The target is a DUF2188 domain-containing protein from Comamonadaceae.

Target sequence: MITKPSWTQETLEQTPWAKEFKKEAPVSYATAIRYALEDRLEVIIEHTTETGEPQWVVRVLDDPSFWMDAVPTKAAAVQLSREMGWKIV

Starting antibody Fv, numbered sequentially along each chain: VH: QVQLQQSGPRLVRPSQTLSLTCAISGDSSSSSLYLLSWIRQSPSRGLEWLGRTNWYDGSPNKYAVSVESRITVNPDTSRNQFTLQLNSVTPEDTALYYCARIDVSTDSGKYFEYWGQGTLVTVSS VL: QSALTQPASVSGSPGQSITISCTGTSSDIGGTDSVHWYQQHPDKAPKVLLYEVSKRPSGVSSRFSGSKSGNTASLTISGLQAEDQADYHCQSYDFRAGRVFGGGTKLTVL

All structures and binding effects described here were predicted by computation, and none was measured.

## Design 1: Heavy-chain R52K + light-chain Y93F

With R52K + Y93F, the binder was predicted to hold the target far less firmly. Heavy-chain Arg52 had formed salt bridges with target Glu42 and Asp62, while light-chain Tyr93 had rested against target Tyr35, Asp62 and Asp63. Both swaps were conservative, yet the variant could not be placed reliably, and either might have been responsible. The starting Fv remained the parent sequence.

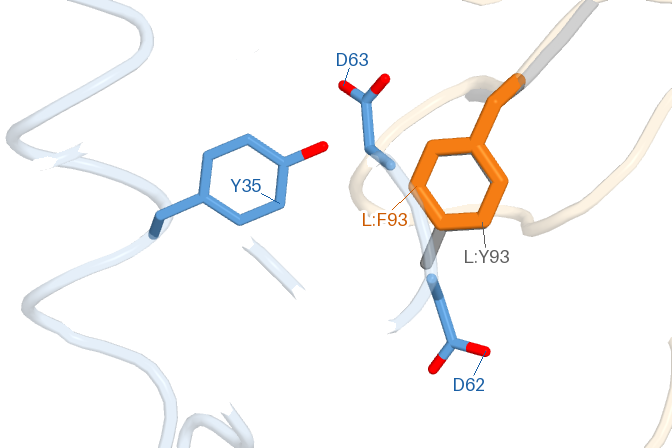
Light-chain Y93F overlaid on the parent pose near target Tyr35, Asp62 and Asp63, with the old side chain gray, the new one orange and target residues blue. These views use one predicted model apiece and draw its polar contacts as dashes; some don't hold up in repeat predictions, and the text doesn't count them.

## Design 2: Light-chain F95P

F95P was expected to strengthen the complex, and it entered the parent sequence. In light-chain CDR3, proline lay against target Arg34 and Tyr35, just as phenylalanine had. Those contacts did not explain the gain, though a compact, rigid residue may fit this helical surface better.

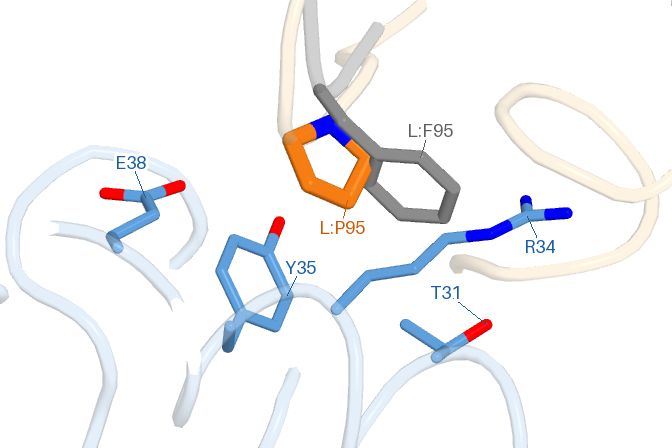
Light-chain F95P beside target Thr31, Arg34, Tyr35 and Glu38.

## Design 3: Light-chain T32S

Against the parent sequence, T32S was predicted to leave binding about the same, and it was not kept. Both residues hydrogen-bonded from light-chain CDR1 to target Asp63, suggesting that threonine's extra methyl group added little.

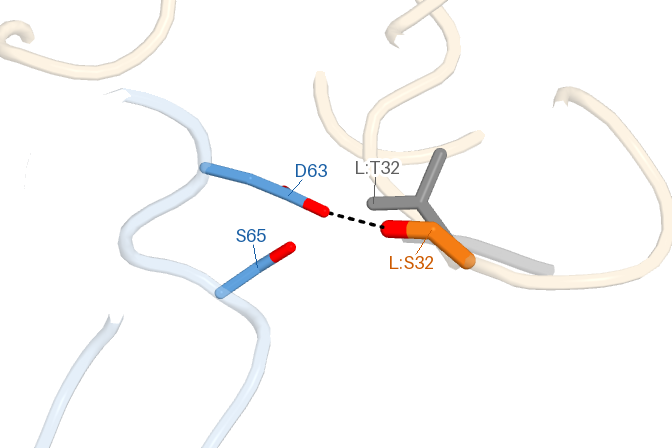
Light-chain T32S beside target Asp63 and Ser65.

## Design 4: Heavy-chain S105W + light-chain S27Y

For S105W + S27Y, the model expected binding to rise, and both were carried forward. Neither serine had made much contact. Now heavy-chain Trp105 leaned on target Ile44, and light-chain Tyr27 covered target Ala30 and Arg34. Either aromatic side chain could have helped by burying more surface.

Elsewhere, target Thr31 gained a backbone hydrogen bond with light-chain Ser26 and packing from light-chain Pro95, while heavy-chain Lys62 lost a salt bridge to target Glu38.

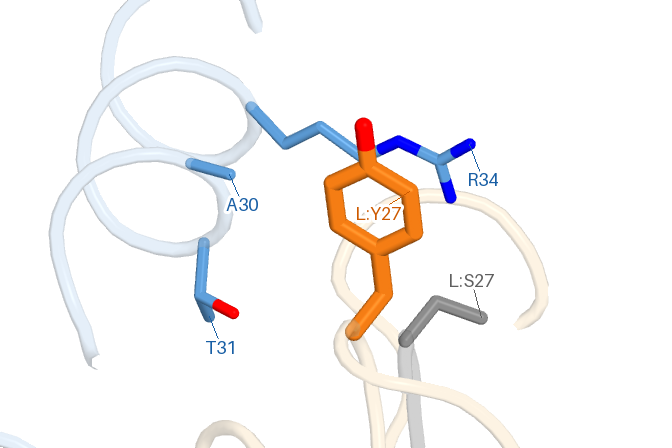
Light-chain S27Y beside target Ala30, Thr31 and Arg34.

## Design 5: Light-chain S26Y + S34N

With S26Y + S34N, the binder's modelled grip was much weaker. Light-chain Tyr26 traded the backbone bond to target Thr31 for packing and a hydrogen bond at target Val27. Light-chain Asn34 kept serine's bond to target Asp63 but lost the one to Ser65. The binder shifted, perhaps to accommodate the larger side chains, and light-chain Pro95 came away from target Thr31.

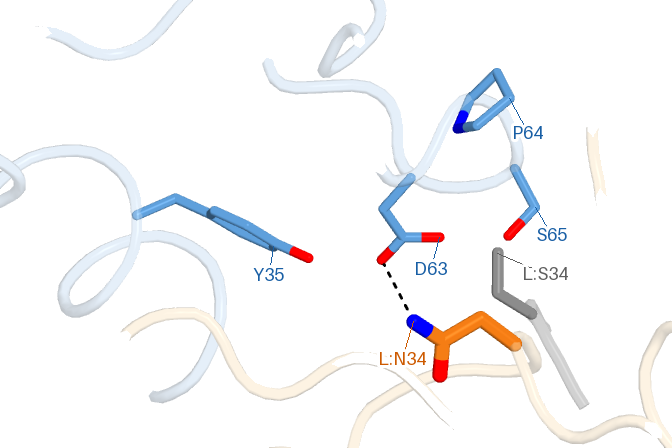
Light-chain S34N among target Tyr35, Asp63, Pro64 and Ser65.

## Design 6: Light-chain Y27S + Y93E

Y27S + Y93E was expected to weaken the complex greatly, and no convincing bound structure emerged. The light chain lost one ring that had covered target Ala30 and Arg34, and another that had met target Tyr35, Asp62 and Asp63. Those aspartates may also have repelled the new glutamate.

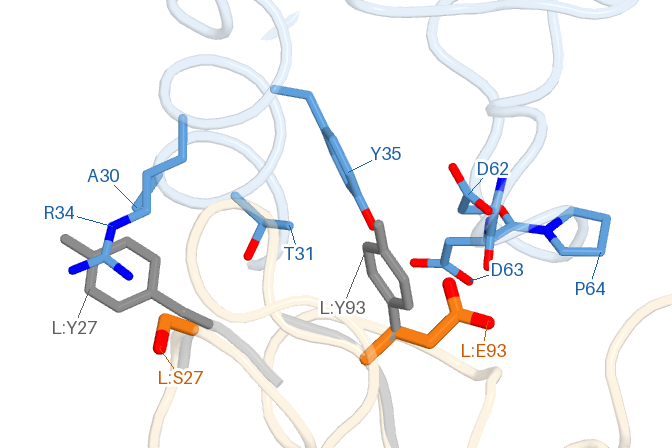
Light-chain Y27S + Y93E overlaid on the parent pose near target Ala30, Arg34, Tyr35, Asp62 and Asp63.

## Design 7: Heavy-chain L35Y

Compared with the parent sequence, L35Y was predicted to make a far poorer binder. Leu35, in heavy-chain CDR1, had made a hydrophobic contact with target Leu61. With tyrosine the binder's position became uncertain, possibly because the larger, polar-tipped ring did not fit there.

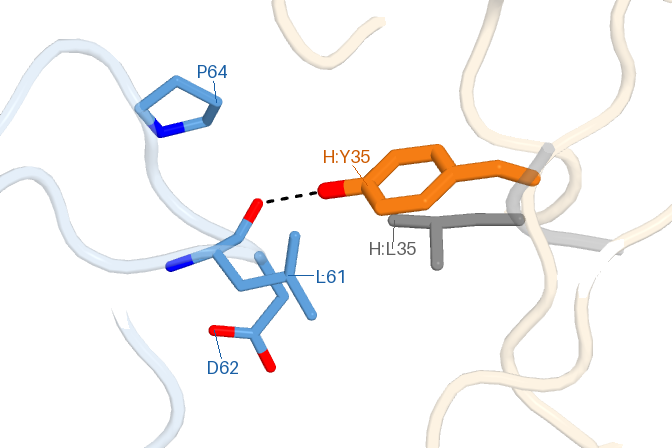
Heavy-chain L35Y beside target Leu61, Asp62 and Pro64.

## Design 8: Heavy-chain Y56D + light-chain Y93E

For Y56D + Y93E, the model expected binding to fall sharply and found no dependable arrangement. Heavy-chain Tyr56 had lacked a steady contact, whereas light-chain Tyr93 had sat against target Tyr35, Asp62 and Asp63. That made Y93E the likelier cause, although both mutations added negative charge.

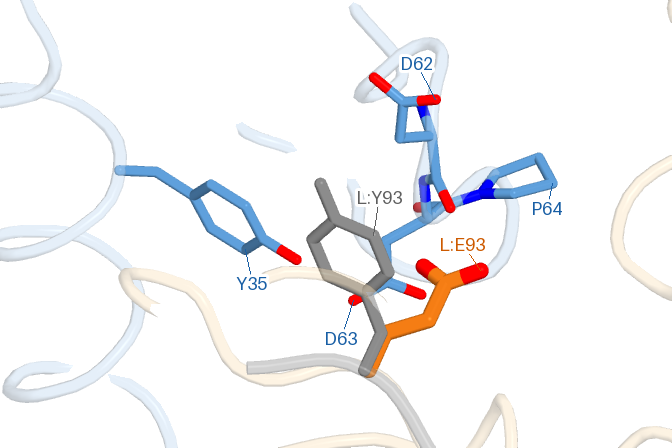
Light-chain Y93E overlaid on the parent pose near target Tyr35, Asp62 and Asp63.

## Design 9: Light-chain Y27I + R99L

With Y27I + R99L, the predicted hold was far looser, and the bound geometry was unresolved. Light-chain Arg99 had gripped target Asp62 through a salt bridge and a hydrogen bond to its backbone, neither of which a leucine side chain can supply. Replacing the light-chain Tyr27 ring over target Ala30 and Arg34 may have added to the cost.

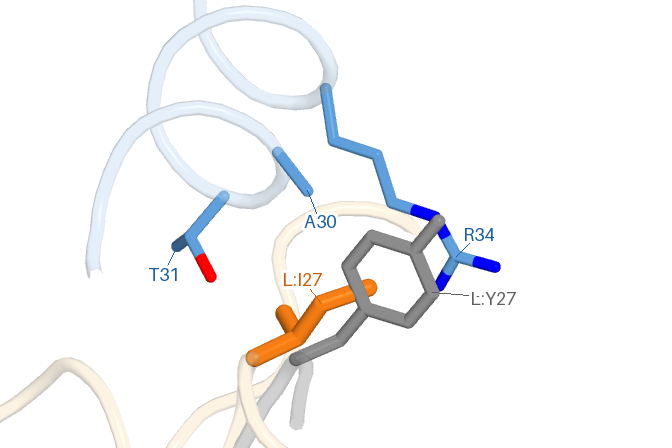
Light-chain Y27I overlaid on the parent pose near target Ala30, Thr31 and Arg34.

## Design 10: Light-chain S34A + P95M

S34A + P95M was expected to destabilize the complex severely. Alanine removed the light-chain hydroxyl that had bonded to target Asp63 and Ser65. Methionine put a long, flexible side chain where proline had met target Thr31, Arg34 and Tyr35. No trustworthy structure resulted, and the two effects could not be separated.

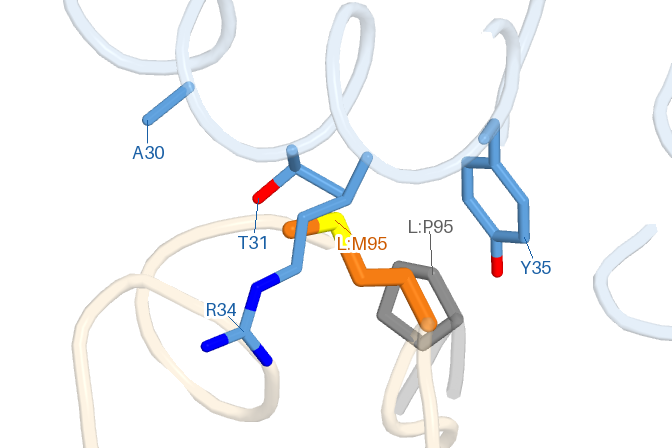
Light-chain P95M overlaid on the parent pose near target Thr31, Arg34 and Tyr35.

## Design 11: Heavy-chain R52L + light-chain D33T

Relative to the parent sequence, R52L + D33T gave a much poorer predicted binder with no clear placement. Light-chain Asp33 had only grazed target Ser65. The greater loss was probably heavy-chain Arg52, since uncharged leucine could not replace its salt bridges to target Glu42 and Asp62.

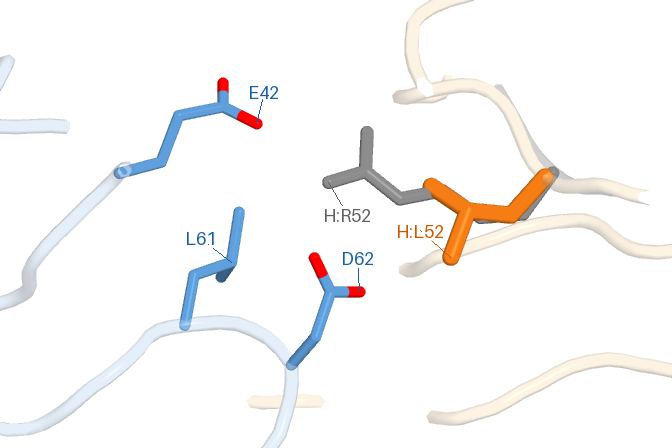
Heavy-chain R52L overlaid on the parent pose near target Glu42, Leu61 and Asp62.

## Design 12: Light-chain P95F

For P95F, the model expected binding to fall. The restored phenylalanine met target Arg34 and Tyr35 but not Thr31. Light-chain Ser26, Tyr27 and Arg96 also lost contacts with target Thr31, Ala30 and Arg34, respectively.

Heavy-chain Lys62 gained salt bridges to target Glu38 and Asp62, and heavy-chain Val104 reached target Ile44, but these apparently did not compensate. Proline may let the light chain settle closer to the helix.

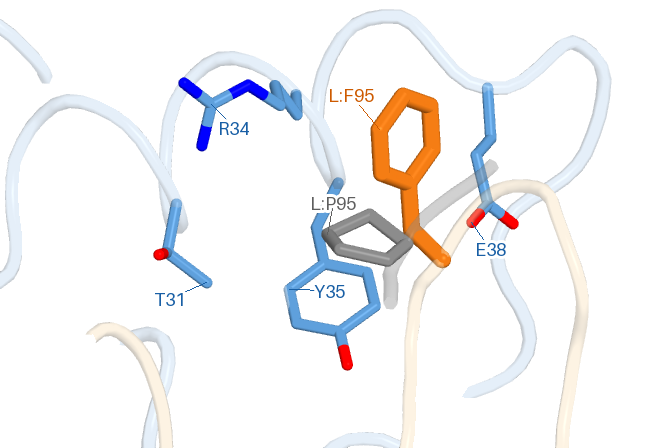
Light-chain P95F beside target Thr31, Arg34, Tyr35 and Glu38.

## Design 13: Light-chain D33Q + D94Y

With D33Q + D94Y, the binder was computed to hold on far less firmly, in no well-defined orientation. Light-chain Asp33 had merely brushed target Ser65, but light-chain Asp94 had formed a salt bridge with target Arg34. Lost charge or added bulk at either position could have been responsible.

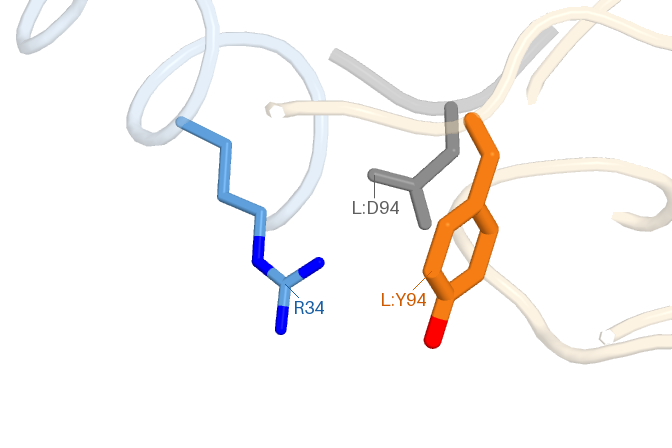
Light-chain D94Y overlaid on the parent pose near target Arg34.

## Design 14: Heavy-chain R52H + light-chain P95L

R52H + P95L was expected to weaken the complex drastically, leaving no credible binding mode. Histidine, shorter and mostly neutral, was unlikely to bridge target Glu42 and Asp62 as heavy-chain Arg52 had. Leucine may also have disturbed the fit that light-chain Pro95 had against target Thr31, Arg34 and Tyr35.

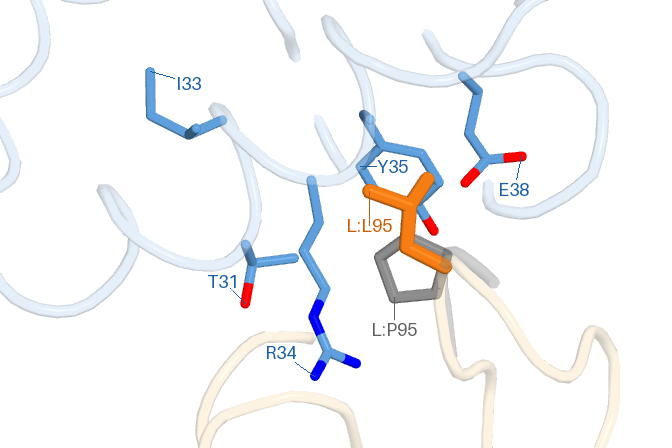
Light-chain P95L overlaid on the parent pose near target Thr31, Arg34 and Tyr35.

## Design 15: Light-chain Y93G

Against the parent sequence, Y93G was predicted to leave a far poorer binder that could not be positioned with confidence. Glycine offered no side chain to target Tyr35, Asp62 and Asp63, and may have loosened the loop. As a single mutation, it pointed directly to the importance of light-chain Tyr93.

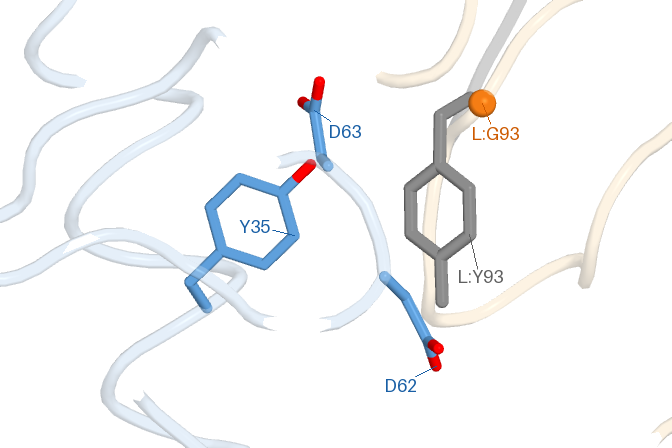
Light-chain Y93G beside target Tyr35, Asp62 and Asp63.

## Design 16: Heavy-chain N54L + P60S

For N54L + P60S, the model expected binding to rise, and both joined the parent sequence. In heavy-chain CDR2, Asn54 had made no lasting contact, while Leu54 lightly touched the hydrophobic target residues Leu61 and Val89. Heavy-chain Pro60 had skimmed target Arg40, Glu42 and Lys87, whereas serine hydrogen-bonded to that glutamate. This bond was a plausible contributor, but neither mutation was tried alone.

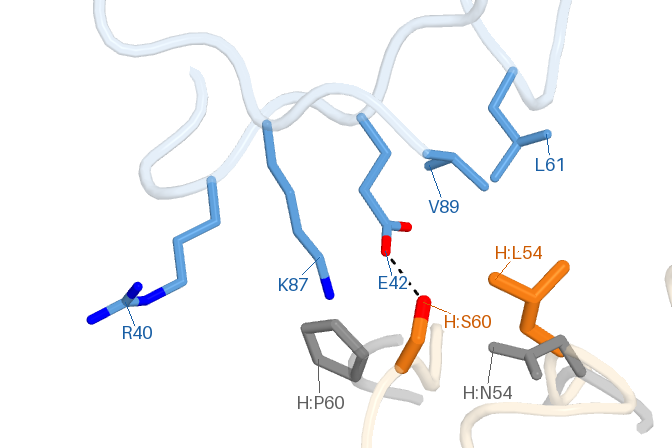
Heavy-chain N54L + P60S beside target Arg40, Glu42, Leu61, Lys87 and Val89.

## Design 17: Light-chain Y93E + P95F

With Y93E + P95F, the predicted grip was much weaker. Light-chain Glu93 still touched target Asp63 but lost tyrosine's contacts with Tyr35 and Asp62. Light-chain Phe95 kept proline's contacts with target Arg34 and Tyr35 and added Glu38.

Meanwhile, light-chain Arg99 lost its salt bridge to target Asp62, and heavy-chain Lys110 approached the similarly charged target Arg59. A glutamate beside the acidic loop may have upset the surrounding charge pairing.

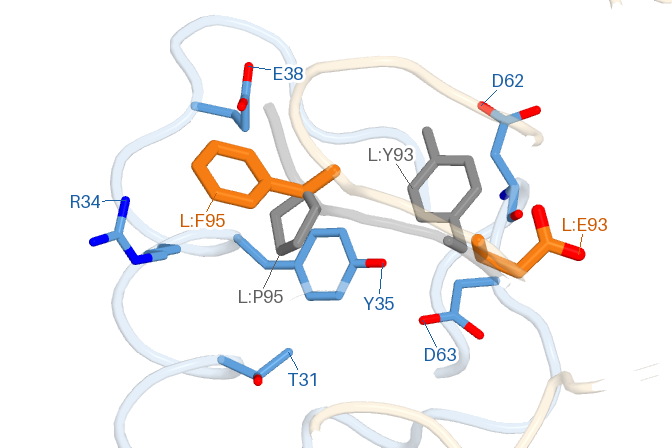
Light-chain Y93E + P95F beside target Arg34, Tyr35, Glu38, Asp62 and Asp63.

## Design 18: Heavy-chain W105S + light-chain G31S

W105S + G31S was expected to strengthen the complex, and both were kept. Light-chain Gly31 had scarcely reached the target, but serine packed against and hydrogen-bonded to target Thr31, which light-chain Tyr27 now touched too.

These gains apparently outweighed several costs. Heavy-chain position 105 let go of target Ile44, light-chain Asp94 lost its salt bridge to target Arg34, and heavy-chain Lys110 moved near target Arg59.

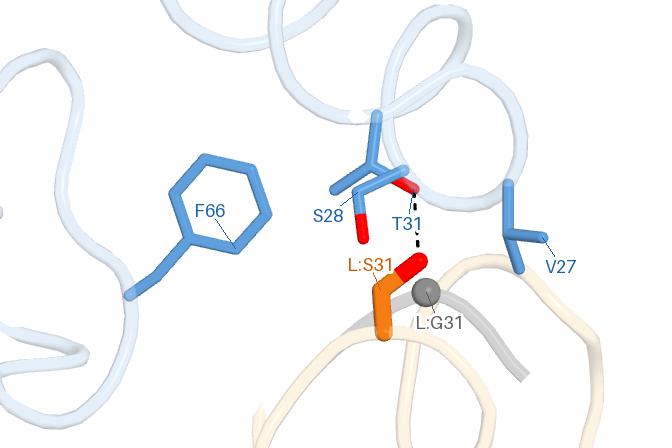
Light-chain G31S beside target Val27, Ser28, Thr31 and Phe66.

## What this target wants from a binder

Design 18 was the best overall and was predicted to bind far better than the starting Fv, with a confidently modelled interface. It carried heavy-chain N54L + P60S and light-chain S27Y + G31S + F95P.

Final sequence: VH: QVQLQQSGPRLVRPSQTLSLTCAISGDSSSSSLYLLSWIRQSPSRGLEWLGRTLWYDGSSNKYAVSVESRITVNPDTSRNQFTLQLNSVTPEDTALYYCARIDVSTDSGKYFEYWGQGTLVTVSS VL: QSALTQPASVSGSPGQSITISCTGTSYDIGSTDSVHWYQQHPDKAPKVLLYEVSKRPSGVSSRFSGSKSGNTASLTISGLQAEDQADYHCQSYDPRAGRVFGGGTKLTVL

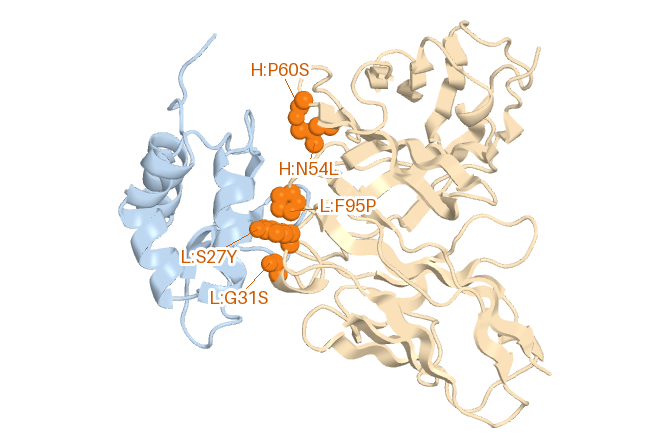
The final complex, with the target pale blue, the binder pale orange and side chains that differ from the start as orange spheres.

Around the target's acidic residues, the predictions favored positive charges and small hydrogen-bond donors. Heavy-chain Arg52 paired with target Glu42 and Asp62, and light-chain Arg99 with that same aspartate. Heavy-chain Ser60 bonded to target Glu42, light-chain Ser34 to target Asp63 and Ser65, and either threonine or serine served at light-chain position 32.

Along the target helix, they favored light-chain tyrosines at 27 and 93, serine at 31 and a compact proline at 95. Heavy-chain Leu33, Leu35 and Val104 gave aliphatic cover to target Val89, Leu61 and Ile44, while heavy-chain Asp57 paired with target Lys87.

Single mutations argued against tyrosine at heavy-chain 35, glycine at light-chain 93 and phenylalanine at light-chain 95. The predictions also disfavored replacing heavy-chain Arg52, light-chain Ser34 or light-chain Arg99, or putting glutamate at light-chain 93, although that evidence came only from paired mutations.